# Side-chain changes in a minibinder against glutaredoxin

The target was glutaredoxin from Pseudomonadota.

Target sequence: MNSPTLRLLSRSYCHLCDDMLAALNELRGEPGLIRFDVDVIDVDADPALVAEYDELVPVLLDTEGQPLCHYFLDSAKVREYLNAFR

Starting binder sequence: NPDLRILQEFLRMVRAGELSAEGNRKILRRVVRIFNRVFGNPDVRVSRRTLERLYELMKRRVMDPEISPEDFREALIELIELMIEILKANQ

This is the structural model for those sequences.
């Protein structure tokens, strides 16, 4: 199976966004976890994303577009989700 | 400073104790929006110790999925108070 891609809804000038991306990159290096990719999406480029997610950013979406966590990375939840791809 | 005025109003609303648990969580989302803007701005001066206090309060209390509504409200008050202190120091 090809690596799943998670989407990080993010924006410029966002302290928690920078931190969640850094935490995701650290998680991607974890031994034993299946490889996954992160697609960083600028919510401010899409008015529909602003309307839905403005106050929740950063949001990490699973492969089906459903929220996995927001504000802070929930590593346990992401590991659990990714293990279902095995 | 419009962020300072907004935070002061939120503090009054949360302290009054008249908001539902959902109402307090809606306030949190707006407070975090302000947090991200303020601390995403390189001109804002905040000590590392103070930033660590903010993160600890958010990660360990406010975002705790098992936190009681009363404890959440108290943590939210502390978060808003600390942010107000930081904004006043940066005027």

All structures and outcomes described here were predicted computationally, and none was measured in an experiment.

## Round 1: R30Y

With R30Y, the binder was predicted to engage the target less well than the starting design, which served as the first template. On binder helix 2, R30 had only grazed target E55, whereas Y30 hydrogen-bonded to it. Binder R33, however, stopped packing against target D54, a loss that may have outweighed the new bond. The change was dropped.

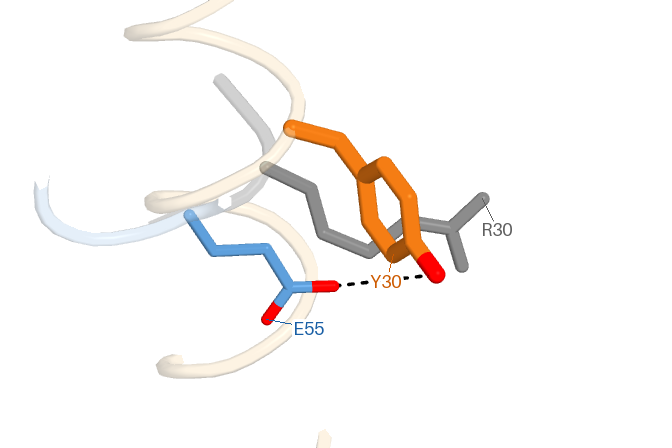
R30Y beside target E55, with the old side chain in gray, the new one in orange and the target residue in blue. In every panel, a dashed line is a polar contact in that particular model; some don't hold up in repeat predictions, and the text doesn't count them.

## Round 2: R29A

The net result of R29A was unaltered predicted binding. On helix 2, R29 had rested against target L56, while A29 lay against target E55. Binder K26 gained a salt bridge to that glutamate, and binder R33 lost its packing with target D54. These gains and losses plausibly cancelled, and the template kept R29.

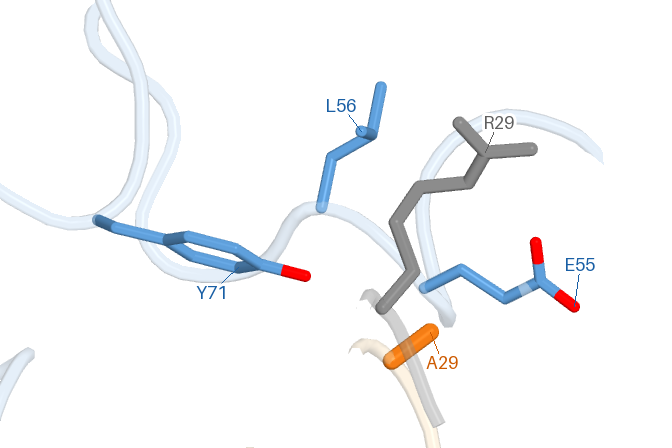
R29A with target E55, L56 and Y71.

## Round 3: R33Y

When R33Y was introduced, the modelled complex was about as tight as before. On helix 2, R33 had packed and formed a salt bridge with target D54, but also sat near the like-charged target R11. Y33 only brushed both. Removing an attraction together with a repulsion may explain the even result. The change was not adopted.

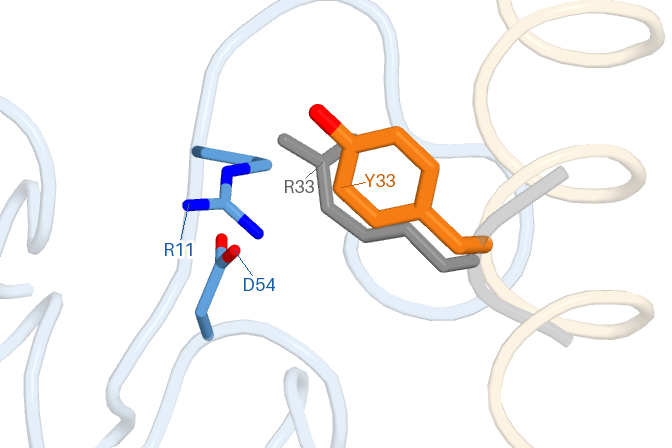
R33Y with target R11 and D54.

## Round 4: R29N

R29N made the design a poorer predicted binder. The arginine's contact with target L56 disappeared, N29 found no lasting partner, and the binder adopted a different pose. Since alanine had been tolerated here, losing arginine was probably not the whole cause; asparagine's weaker preference for helices may have contributed. The template stood.

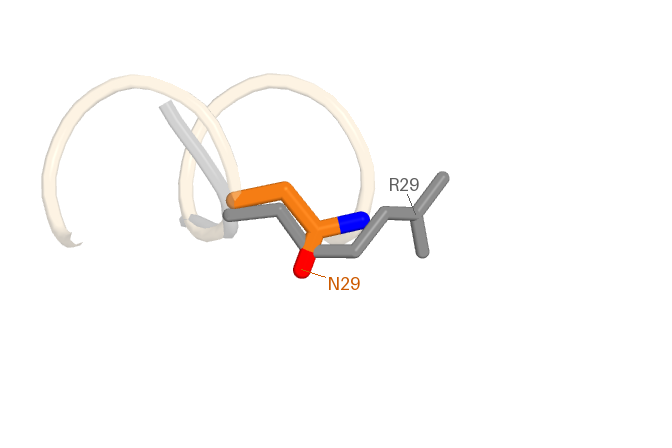
R29N, with the old binder overlaid on the new pose.

## Round 5: R30K

Compared with the template, R30K gave stronger predicted binding. Where arginine had scarcely reached target E55, lysine formed a salt bridge with it. Both residues are positive, so the benefit probably came from better placement of the charge, an attraction that neutral tyrosine could not supply. The R30K variant became the template.

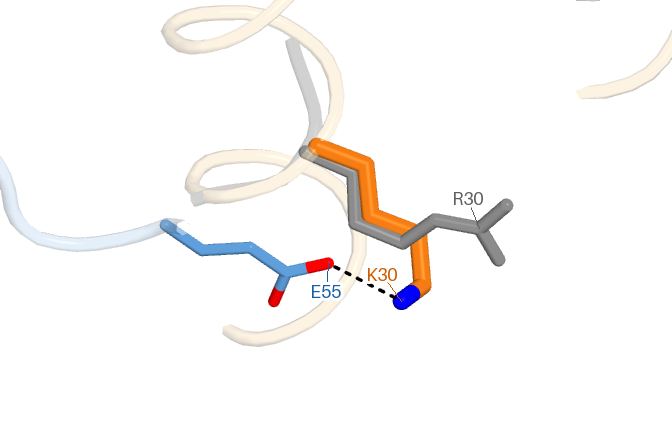
R30K next to target E55.

## Round 6: K59M

The effect of K59M was to reduce predicted binding sharply. Lysine and methionine at this helix 3 position both lay against target F72, but the variant docked differently. The retained local contact explained neither the shift nor the size of the loss. The change was discarded.

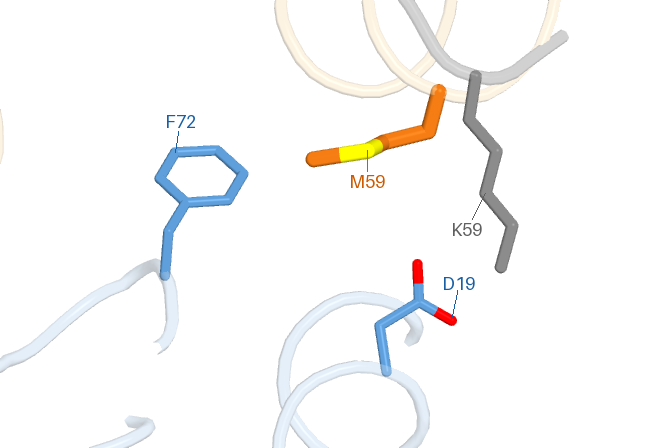
K59M with target D19 and F72, the old binder superimposed on the new pose.

## Round 7: R61M

Once the binder took on R61M, its expected engagement with the target improved. Neither residue at this helix 3 position made persistent contact with the target. Nearby, binder V62 began packing against target Y71 and F72, while binder M63 lost its contacts with target H70 and Y71. The gain was therefore probably indirect, perhaps reflecting how the end of the helix settled on this aromatic patch. R61M was carried forward alongside R30K.

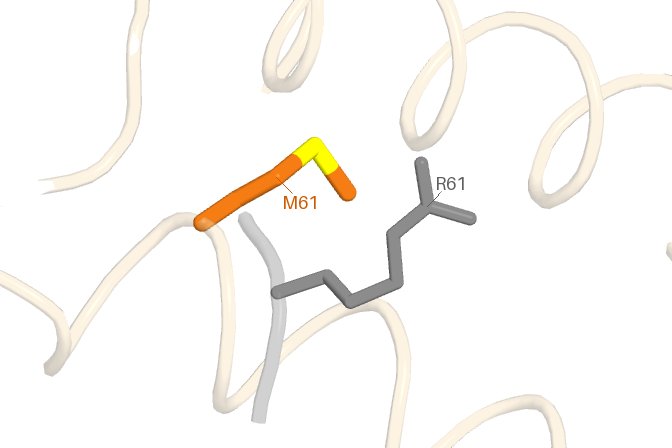
R61M, with the old binder placed onto the new pose.

## Round 8: N36E

On balance, N36E gave far poorer computed binding. On helix 2, N36 had nestled against target C14 and L16 and hydrogen-bonded to the target backbone at L16 and V57. E36 retained only the C14 contact. Binder F35 and Y55 also lost their packing with target H15, and Y55 its hydrogen bond to that residue.

An asparagine amide can both donate and accept hydrogen bonds, whereas the longer, charged glutamate can only accept them, which likely made it a poor match for this backbone-lined site. N36 stayed.

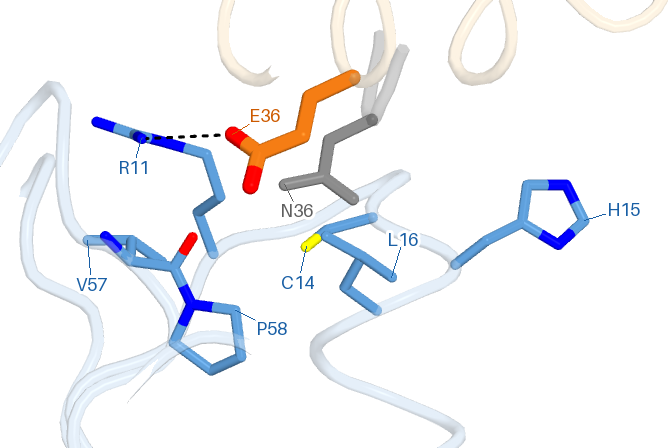
N36E among target R11, C14, H15, L16, V57 and P58.

## Round 9: L51V

With L51V in place, the predicted complex was weaker. On helix 3, L51 had lightly touched target H15, and the shorter valine no longer reliably reached it. That contact was marginal, so the lower helix propensity of β-branched valine may also have mattered. The template retained leucine.

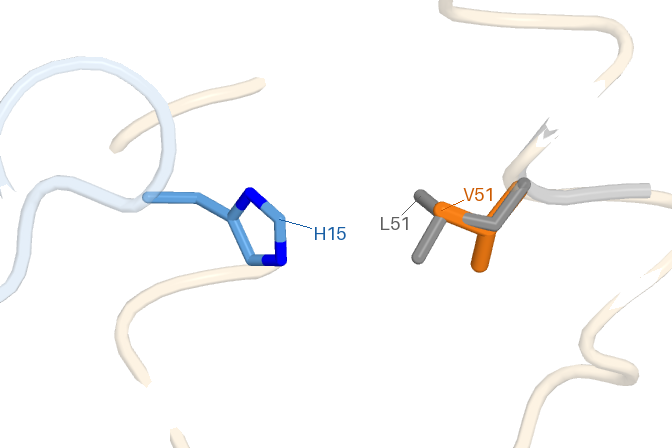
L51V near target H15.

## Round 10: Y55K

Y55K made the design bind better in the prediction. On helix 3, Y55 had hydrogen-bonded to target H15 and D19 and packed against both, as well as against target L16 and F72. K55 kept the H15 bond and the packing with H15 and L16, gave up F72, and formed a salt bridge with D19. Binder N36 and F39 also gained backbone-mediated hydrogen bonds with target H15.

Lysine probably suited the site because its aliphatic stem could still pack while its charged tip paired with the aspartate. Y55K joined R30K/R61M in the template.

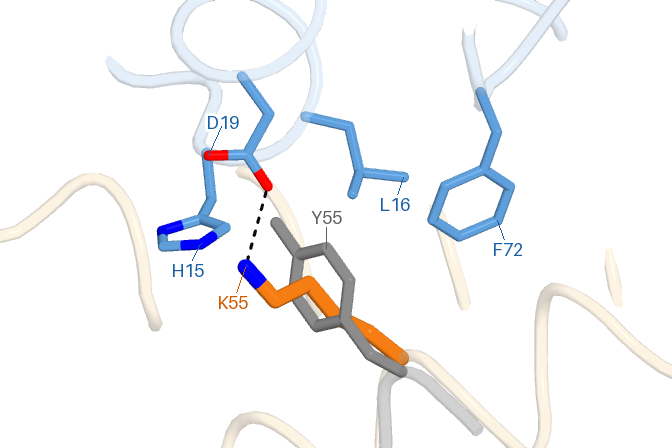
Y55K with target H15, L16, D19 and F72.

## Round 11: R37V

Against the template, R37V was roughly equivalent in predicted binding. Both side chains at this helix 2 position merely skimmed target Y13, suggesting a peripheral role. Binder N36 lost a hydrogen bond to the backbone of target H15 without evident cost. The change was not kept.

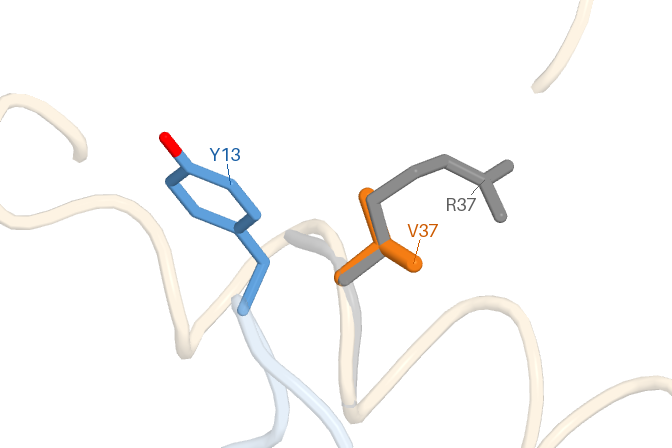
R37V beside target Y13.

## Round 12: K59F

K59F essentially left modelled binding as it was. Phenylalanine took over lysine's contact with target F72, while binder K55 ceased packing against target L16. A positive charge at binder position 59 thus seemed dispensable, at least in this template, which differed from the one that had received methionine. K59 remained.

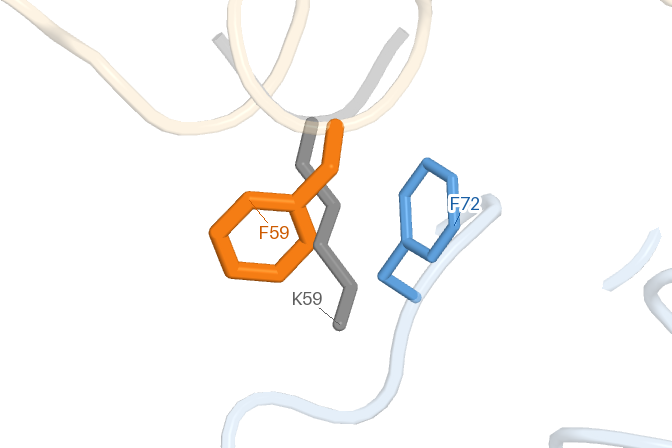
K59F alongside target F72.

## Round 13: N36S

A binder carrying N36S was expected to engage the target less well. Asparagine had packed against target C14 and L16 and bonded to the target backbone at H15, L16 and V57; serine made only glancing contact with target Y13 through L16. Target H15 also lost its backbone-mediated hydrogen bond with binder F39 and its packing with binder L51. Serine was probably too short to span the site, and together with N36E this pointed to a need for both asparagine's length and its amide. The change was rejected.

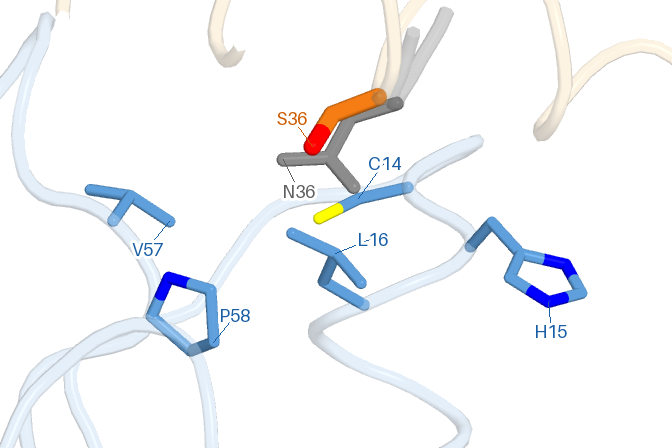
N36S among target C14, H15, L16, V57 and P58.

## Round 14: V32I

Overall, V32I left predicted binding unaffected. Valine and isoleucine on helix 2 both sat against target Y71, so the site apparently accommodated an extra carbon without profiting from it. The template kept valine.

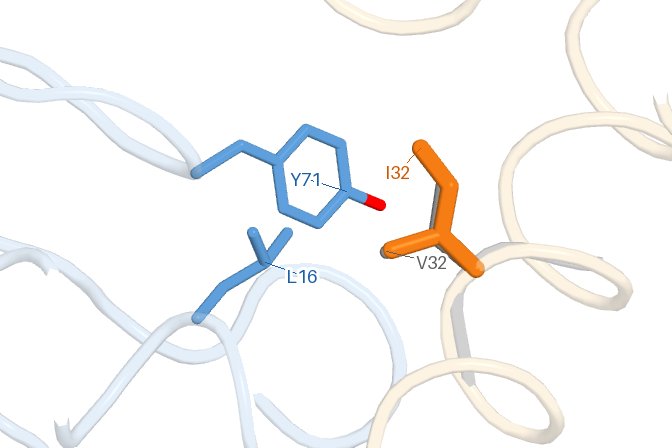
V32I with target L16 and Y71.

## Round 15: A21S

After A21S was introduced, the computed complex was neither clearly tighter nor weaker. This helix 2 position had no sustained target contact with either residue, which probably explained the tolerance. As with R37V, binder N36 lost a bond to the backbone of target H15 without apparent penalty. The change was set aside.

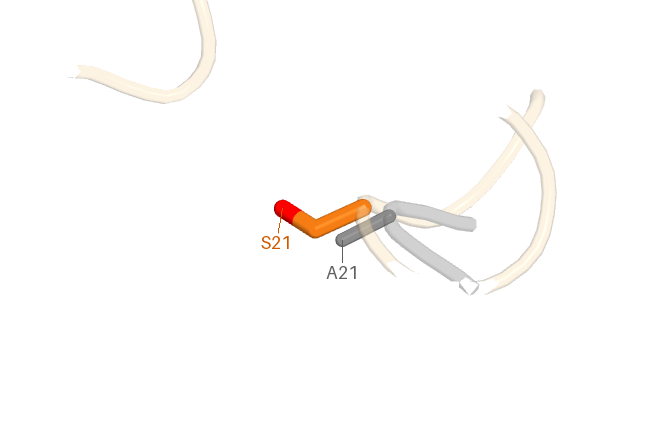
A close view of A21S on the binder.

## Round 16: G23D

G23D made no appreciable difference to how well the design was predicted to bind. Neither glycine nor aspartate at this helix 2 position held a contact with the target, so the added charge presumably had little to act on across the interface. The template was unchanged.

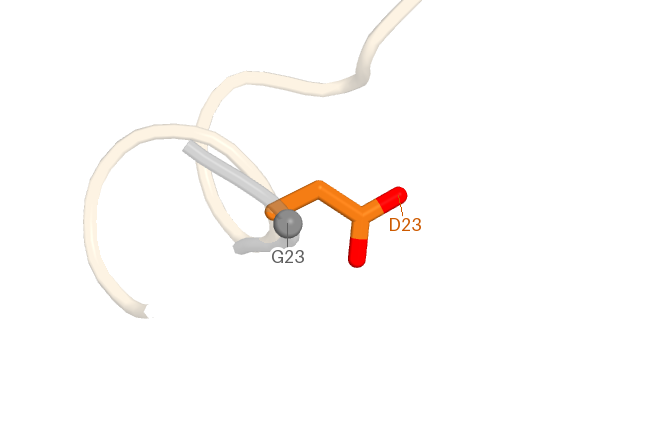
A close view of G23D on the binder.

## The R30K/Y55K/R61M design

The best design combined R30K/Y55K/R61M. It was predicted to bind far better than the starting design, and its interface was modelled with confidence.

Final binder sequence: NPDLRILQEFLRMVRAGELSAEGNRKILRKVVRIFNRVFGNPDVRVSRRTLERLKELMKRMVMDPEISPEDFREALIELIELMIEILKANQ

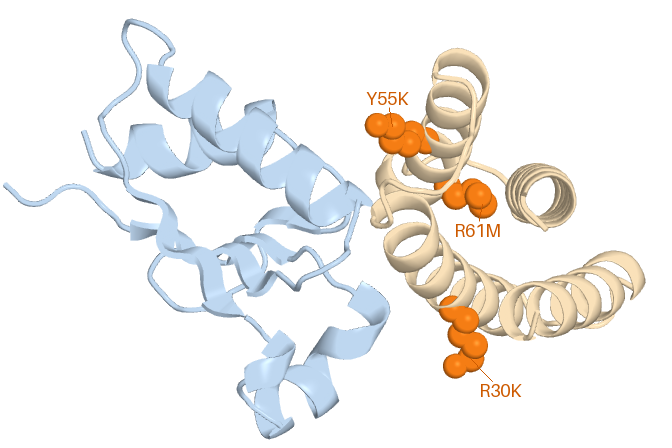
The whole final complex, with the target in pale blue, the binder in pale orange and the side chains that differ from the start as orange spheres.

The predictions favored an interface centered on binder N36, whose amide bonded to the target backbone at H15, L16 and V57. Around it, hydrophobic binder residues F35, F39 and L51 covered target H15, while binder F35 and M58 met target L16. Binder V32 and V62 lay against target Y71, with isoleucine also acceptable at position 32, and binder M58, K59 and M63 lay against target F72.

Lysines were preferred at binder positions 30 and 55, where they paired with target E55 and D19, respectively. Methionine was preferred to arginine at binder position 61 despite having no stable contact of its own. Binder positions 21, 23, 33 and 37 each tolerated the one alternative tried.

The changes to avoid, according to the predictions, were above all N36E and K59M, followed by N36S, L51V, R30Y and R29N. At binder positions 29 and 59, the penalty appeared to depend on the particular replacement or template, whereas position 36 favored asparagine over both a longer and a shorter side chain.